Side-chain replacements in a nanobody modelled against a Coprothermobacter protein

The target was a putative conserved archaeal protein from Coprothermobacter, possibly a single domain of it: MNSLINENSSKKKVVIVISSGDKQVIMPALNMALKSKRDNLYEDVKVQFFGISQKIAAEDPDVQELISELVKAGISPMACRHISDKFEVTVKLDNLGFDNVQIPIEIAKLVNEGYIPMVF

The starting binder was this nanobody, numbered sequentially along its chain like the target: EVQLVESGGGLVQAGGSLRLSCAASGRTDGIFRMGWFRQAPGKERTFVARIIVADDDTYYADSVKGRFTISRDNAKNTVYLQMNSLKPEDTAIYYCAAFLATPSGRLALYWGQGTQVTVSS

The two are predicted to dock like this:
Amino acid sequence: MNSLINENSSKKKVVIVISSGDKQVIMPALNMALKSKRDNLYEDVKVQFFGISQKIAAEDPDVQELISELVKAGISPMACRHISDKFEVTVKLDNLGFDNVQIPIEIAKLVNEGYIPMVF
Amino acid sequence: EVQLVESGGGLVQAGGSLRLSCAASGRTDGIFRMGWFRQAPGKERTFVARIIVADDDTYYADSVKGRFTISRDNAKNTVYLQMNSLKPEDTAIYYCAAFLATPSGRLALYWGQGTQVTVSS
């Protein structure tokens, strides 16, 4: 492994995008992000909520518990500001540790910086 | 418990500057994120800026980006908000917030009492 390391062989960076309104999809995606961060499976792990998942995050206690574990692990999850405002959850998500951003701009920035998107 | 004390607020002319400070005391070992929120008269509390303790990564609300700078002094458990090019729209009570893991491992969010910033035209 180490004998072949060069700049191009470093760990990849990922952004986990959670758009589903299905808790049974959201929870495993969050667990994957958390495990990936804790075990250093990637060079960096970002998490974005984009769509109805933002409303679920603001309302579901089990989802919120995993979000708190992500925030404690050093991941500030992102949410789309426009969608958060539309669902009237912006303040709630701020208090949960979210960065309310312009997701189309932020995802483009991350992809251009070499982050691989994984969409759930 | 964690106690947060803000200072540095006051009255300032539009275009002026202020520097807010927030000193954390008590059981601060679990703090991993600190930030600033503000509440304008008759409005909900809104996000301003946050800093991650581990690597000093920063993030700002669009309305303050380029004008405000968040920083911290690790030795003093203090976070600062440098506010430049102030506008009347920045008038608000500014609250310091700290995120920490409790001994039980749950997330706790602590607030200071707030400091008034008034920007006159």

All structures and binding outcomes described here were predicted from models of the complex, not measured.

The first mutant carried G105L in the binder's CDR3, where the glycine backbone formed a hydrogen bond with target K72. It was predicted to bind worse than the starting design, which remained the running best. The mutant could not be placed on the target with confidence, so its contacts offered no explanation. A branched, oily side chain may have suited this part of the loop poorly.

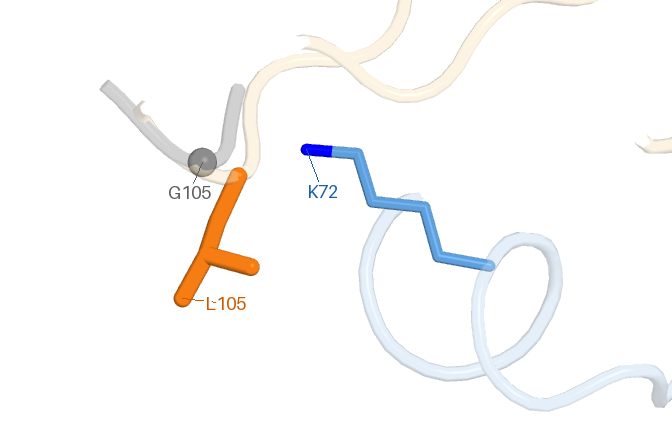
G105L beside target K72, with the old side chain in gray, the new one in orange and target residues in blue. Here and below, any dashes link polar atoms that lie close in one sampled model; some don't hold up in repeat predictions, and the text doesn't count them.

In CDR2, I52M replaced an isoleucine that only grazed target S76. Computed binding stayed about level, and the replacement was not kept. The methionine rested against target G74, apparently exchanging one small contact for another of similar worth.

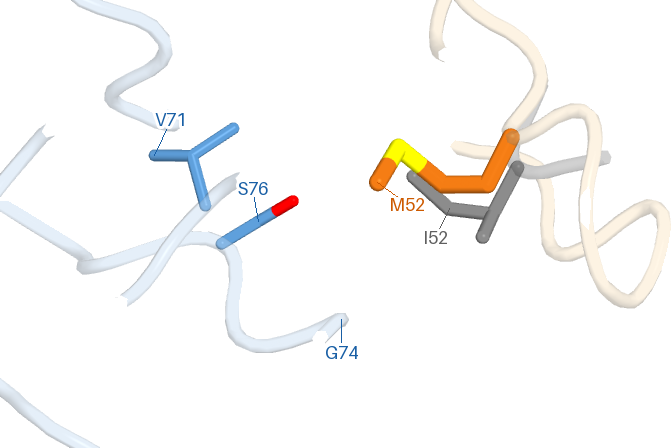
I52M with target V71, G74 and S76.

R33K altered a well-connected residue in CDR1. The arginine formed a salt bridge with target D99, hydrogen-bonded to target S76 and the backbone of G97, and also lay against G97. The modelled interaction got stronger, and this mutant became the running best. Lysine kept the salt bridge and both hydrogen bonds, giving up only the packing on G97. Nearby, binder Y59 moved from target D99 to M78, and the backbone bond of binder G105 shifted from target K72 to S68. The smaller charged group probably served the same partners while letting the binder settle differently.

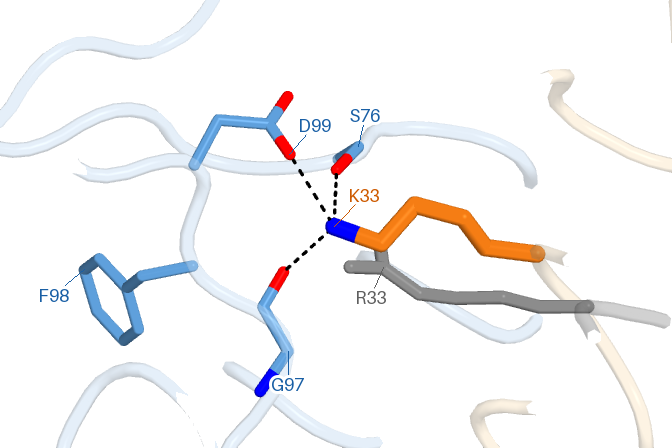
R33K with target S76, G97, F98 and D99.

I52M was then tried on the K33 background, where the isoleucine lay against target G74 and S76. This mutant was expected to be a stronger binder, and it was carried forward. Methionine retained both contacts and added target I75. Its long, unbranched side chain could plausibly follow this loop more closely than isoleucine could. Since the same replacement had been neutral before, its value seemed to depend on the arrangement that came with K33.

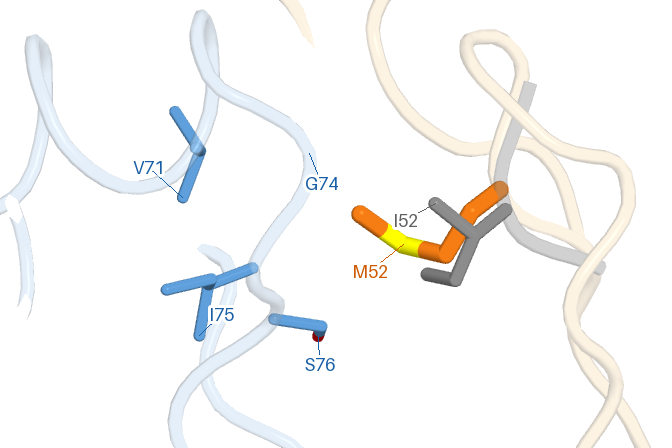
I52M with target V71, G74, I75 and S76.

Also in CDR2, D55N replaced an aspartate that had only marginal contact with target K37. Computed binding went up, and N55 joined the running best. The asparagine hydrogen-bonded to the backbone of target G74, while binder M52 traded target I75 for V71. An amide can donate a hydrogen bond to a backbone carbonyl, which a charged aspartate cannot, and this was the likely source of the gain.

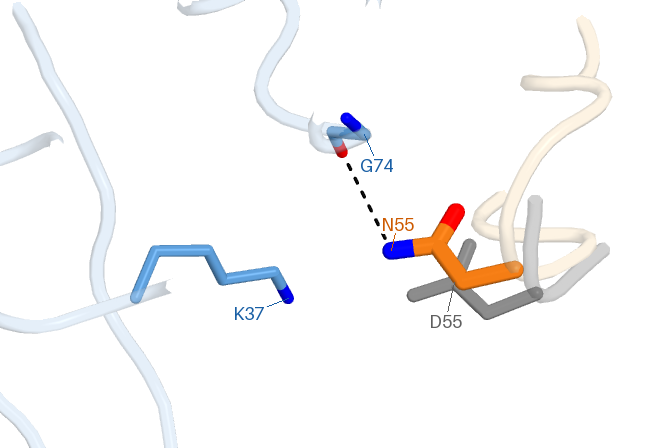
D55N with target K37 and G74.

N55S put a shorter polar residue in place of the asparagine bonded to target G74. The mutant was predicted to bind worse, so asparagine stayed. Serine scarcely reached G74 and made no hydrogen bond to it. Binder M52 slipped back from target V71 to I75, and binder R50 lost its packing against target D99. Polarity alone seemed insufficient without the reach of the amide.

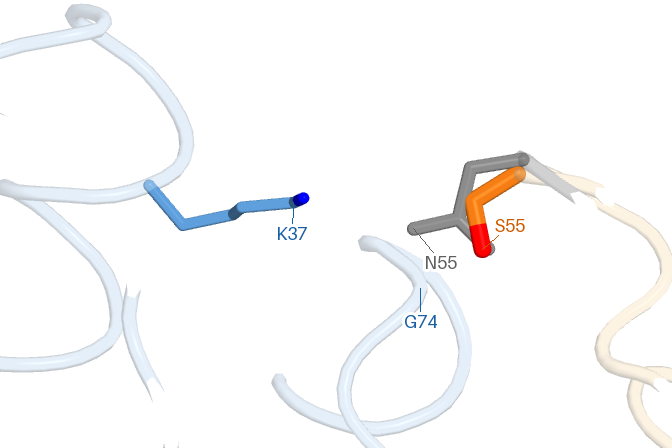
N55S with target K37 and G74.

At the end of CDR3, L109Y replaced a leucine that rested on target N95. The modelled interaction got weaker, and the mutant was set aside. Tyrosine lost N95 and merely brushed target D94. Binder F99 picked up target V71 and L96, and binder L107 picked up target K72, but binder M52 lost V71. The ring was perhaps too bulky to sit beside N95, and the extra contacts elsewhere did not compensate.

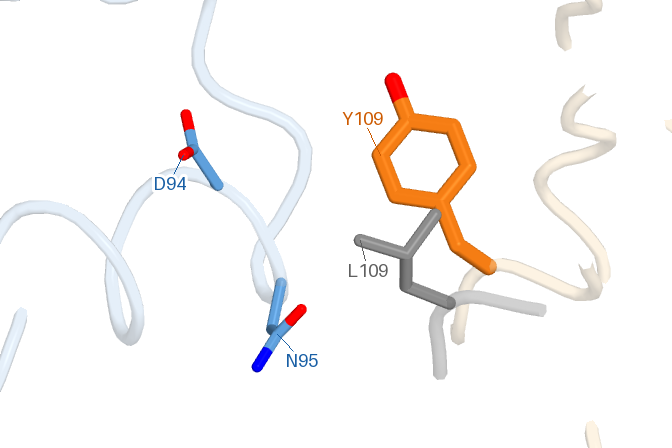
L109Y with target D94 and N95.

K33R restored the original arginine, replacing a lysine that now bridged to target D99, hydrogen-bonded to target S76 and G97, and lay against G97. Computed binding fell sharply, and lysine was retained. No reliable placement of the mutant emerged. Arginine had made these same contacts in the starting design, so it was not excluded from the site outright. It may have been less compatible with the arrangement that included binder M52 and N55.

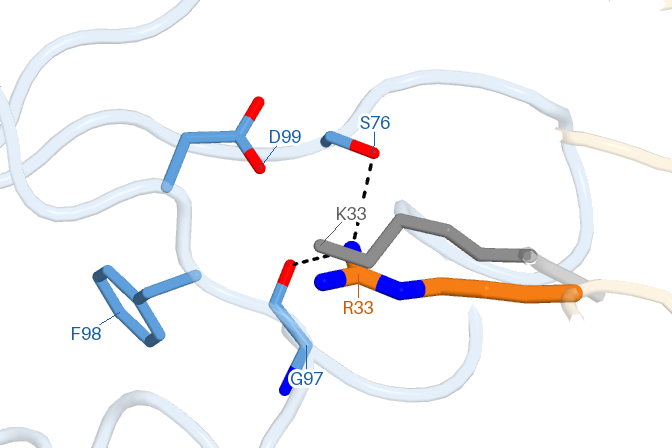
K33R with target S76, G97, F98 and D99.

In CDR2, D57Y replaced an aspartate that formed a salt bridge with target K46. This was expected to be a much weaker binder and was not pursued. The model gave no dependable position for it on the target. Losing the charge pair and adding a large ring were both possible causes, and the mutant could not distinguish them.

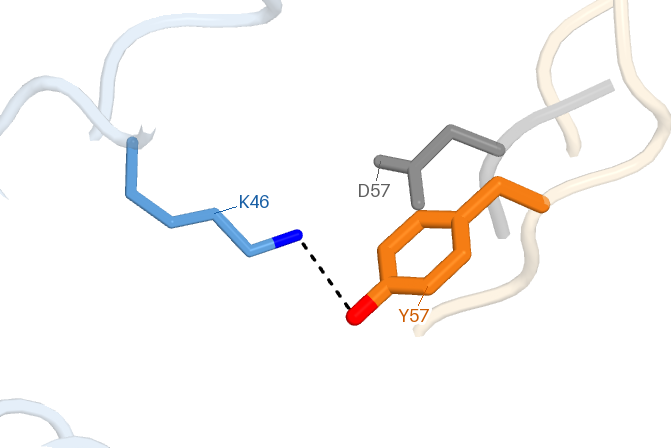
D57Y with target K46.

A54Q lengthened a CDR2 residue that lightly touched target K72, A73 and G74. Computed binding went down, leaving the running best unchanged. Glutamine leaned on target A73 without forming a hydrogen bond, and binder R50 lost its packing against target D99. A long polar side chain with no bonding partner may have displaced the loop for little return.

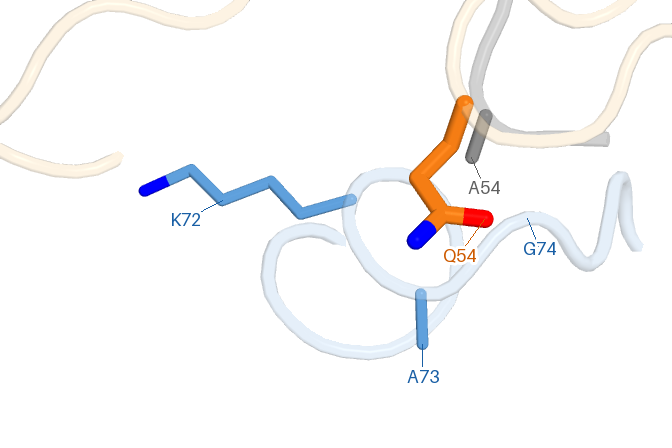
A54Q with target K72, A73 and G74.

The double mutant N55L/Y59L changed two CDR2 residues. N55 had bonded to the backbone of target G74, while Y59 lay across target M78, V101 and E106 and hydrogen-bonded to E106. The pair was predicted to bind worse, and neither replacement was kept. L55 only skimmed target K37, L59 touched target M78 and D99, and binder M52 lost target V71. Leucine side chains cannot form hydrogen bonds, so the two missing bonds were a likely cause, although the loss could not be divided between the positions.

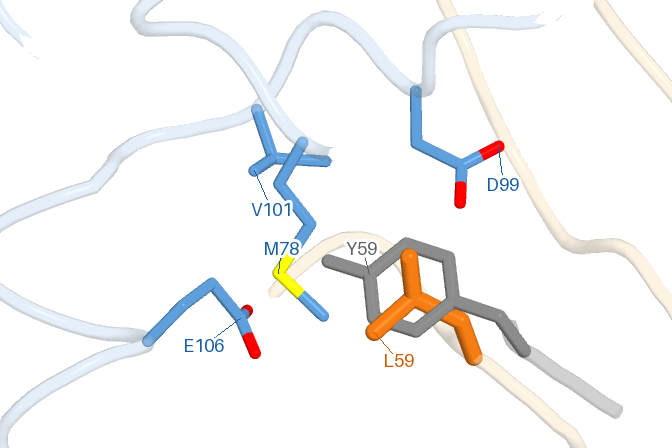
Y59L with target M78, D99, V101 and E106.

L109S placed a small polar residue where the binder's leucine rested on target N95. The modelled interaction got stronger, making this the running best. Serine stayed against N95 and added a hydrogen bond to its backbone. Binder W111 also bonded to N95, and binder L107 reached target I67. The gain came even though binder M52 lost target V71, binder D57 lost its salt bridge with target K46, and binder E44 approached the like-charged target D85. Together with the tyrosine result, this suggested that a compact hydrogen-bonding residue let this end of CDR3 sit closer to the target.

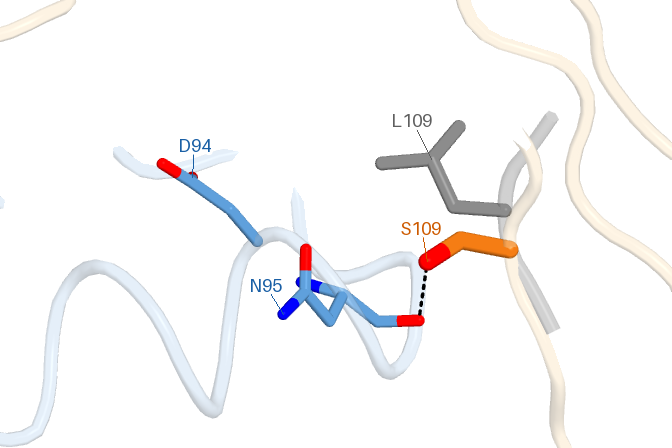
L109S with target D94 and N95.

A101V/G105K changed two CDR3 residues, an alanine lying against target K72 and a glycine whose backbone bonded to target S68. The mutant was expected to be a stronger binder, and both replacements were carried forward. The new valine contacted target S68 as well as K72, while the lysine preserved the backbone bond to S68. A close approach between the negative charges of binder D62 and target E106 disappeared. Fuller coverage of the target helix and reduced repulsion may both have helped, but neither replacement was tested alone. Despite the earlier leucine result, position 105 evidently did not require glycine in this setting.

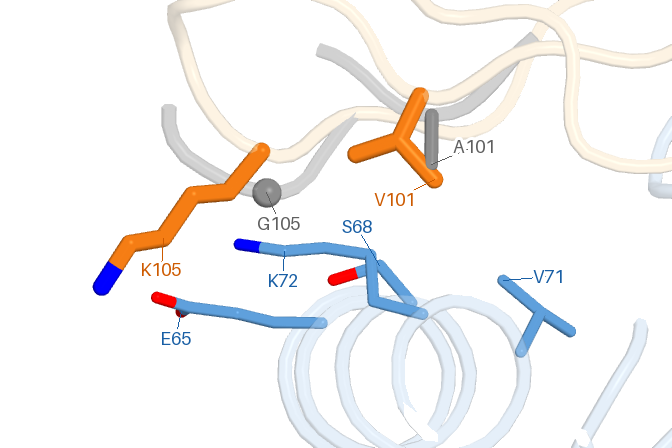
A101V/G105K with target E65, S68, V71 and K72.

In CDR1, F32K replaced a phenylalanine that sat on target V71. The modelled interaction became far weaker, so phenylalanine stayed. Lysine still touched V71 and also met target K72. Elsewhere, binder K105 gained a salt bridge with target E69, binder Y59 reached target D99, and binder L107 reached V71. These added contacts did not account for the outcome. More probably, the cost came from removing a hydrophobic ring from the valine and putting a positive charge beside a target lysine.

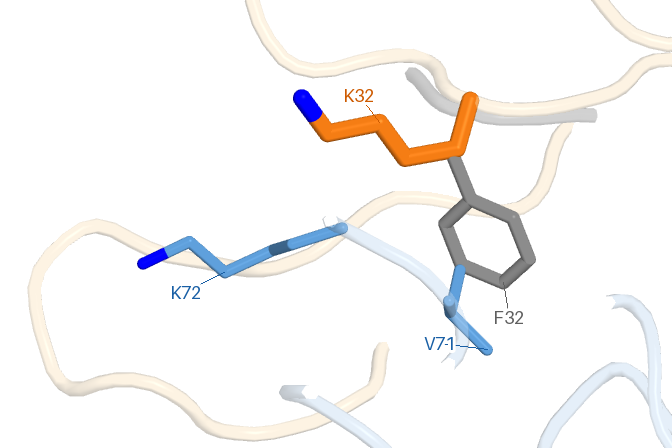
F32K with target V71 and K72.

M34V shortened a CDR1 residue that had no persistent contact with the target. Computed binding was essentially unchanged, and methionine was kept. Valine made no lasting contact either, consistent with a position that faced away from the interface.

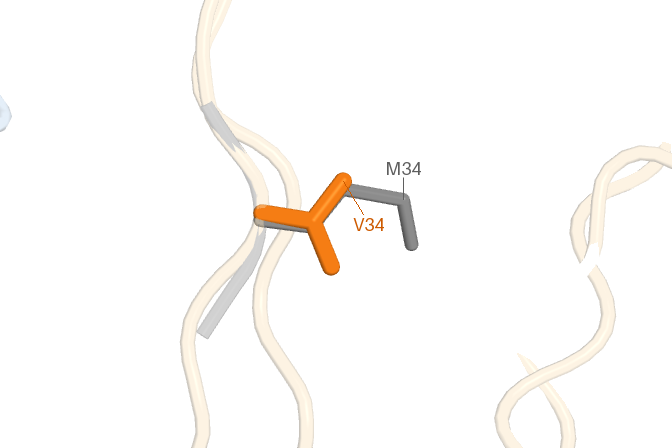
M34V, with no target residue near enough to be drawn.

A54V/D56G changed two CDR2 residues, neither of which was in steady contact with the target by then. The mutant was predicted to bind about as well as the running best and was not adopted. V54 just brushed target K72 and G74, and G56 stayed clear. Such light contact probably contributed little, though opposing effects of the two replacements could not be excluded.

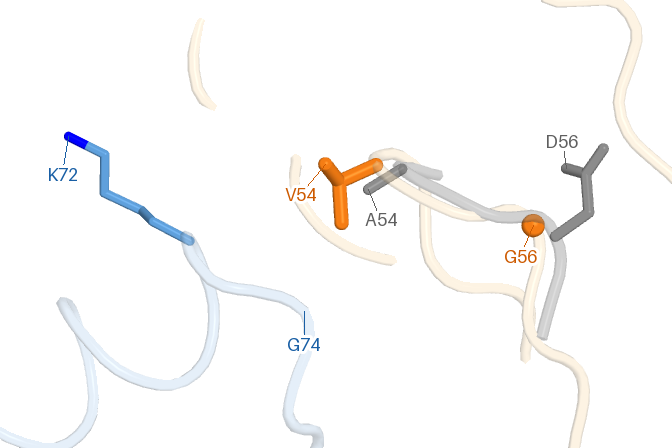
A54V/D56G with target K72 and G74.

In CDR3, A108E replaced an alanine at the fringe of target N95. The modelled interaction held steady, and alanine remained. Glutamate touched N95 just as faintly and found no charged partner on the target. Binder K105 formed a salt bridge with target E69, but this brought no evident gain, perhaps because exposed charge pairs compete with water.

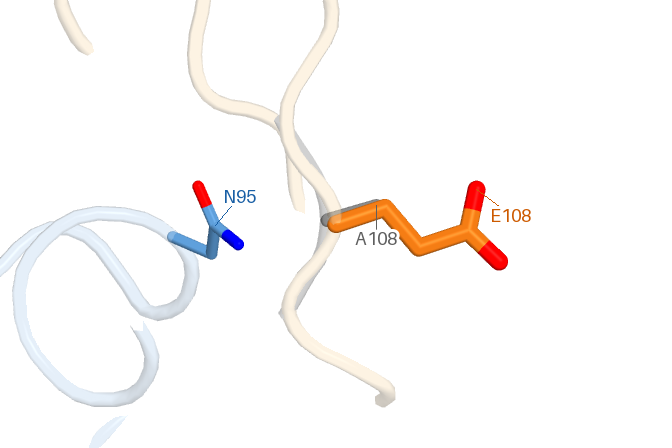
A108E with target N95.

The best design overall was R33K/I52M/D55N/A101V/G105K/L109S, which had a confidently modelled interface and was predicted to bind far better than the starting nanobody. Its sequence was: EVQLVESGGGLVQAGGSLRLSCAASGRTDGIFKMGWFRQAPGKERTFVARIMVANDDTYYADSVKGRFTISRDNAKNTVYLQMNSLKPEDTAIYYCAAFLVTPSKRLASYWGQGTQVTVSS

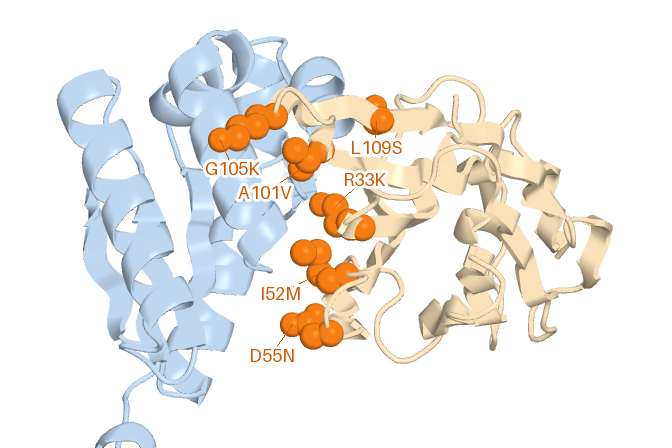
The final complex, with the target in pale blue, the binder in pale orange and side chains that differ from the start as orange spheres.

Against this target, the predictions favored hydrophobic cover on the helix bearing S68, V71 and K72, combined with well-placed polar groups on the neighboring loops. Binder F32, V101 and L107 covered that helix, and the backbone of binder K105 bonded to it. Lysine was preferred at binder position 33, where it joined target S76, G97 and D99, with binder R50 also pairing with D99. Alongside that lysine, a flexible methionine at 52 suited target G74 and S76. Asparagine was the best residue tried at 55, although its bond to G74 was not among the final model's contacts. A small hydroxyl-bearing residue at 109 suited target N95.

Unchanged residues completed the modelled interface. Binder Y59 spanned target M78, V101 and E106, and binder F99 rested on target G97. From the framework, F37, R45 and W111 met target D94, E44 and R45 met target R81, and F47 lay on target V101.

The predictions disfavored lysine at binder position 32, a return to arginine at 33, tyrosine at 57 or 109, glutamine at 54, serine at 55, leucines at 55 and 59 together, and leucine at 105 in the starting design. The replacements at 34 and 108 made little difference. More contacts did not by themselves raise computed binding, which seemed to depend on side chains matching the target in size, polarity and charge.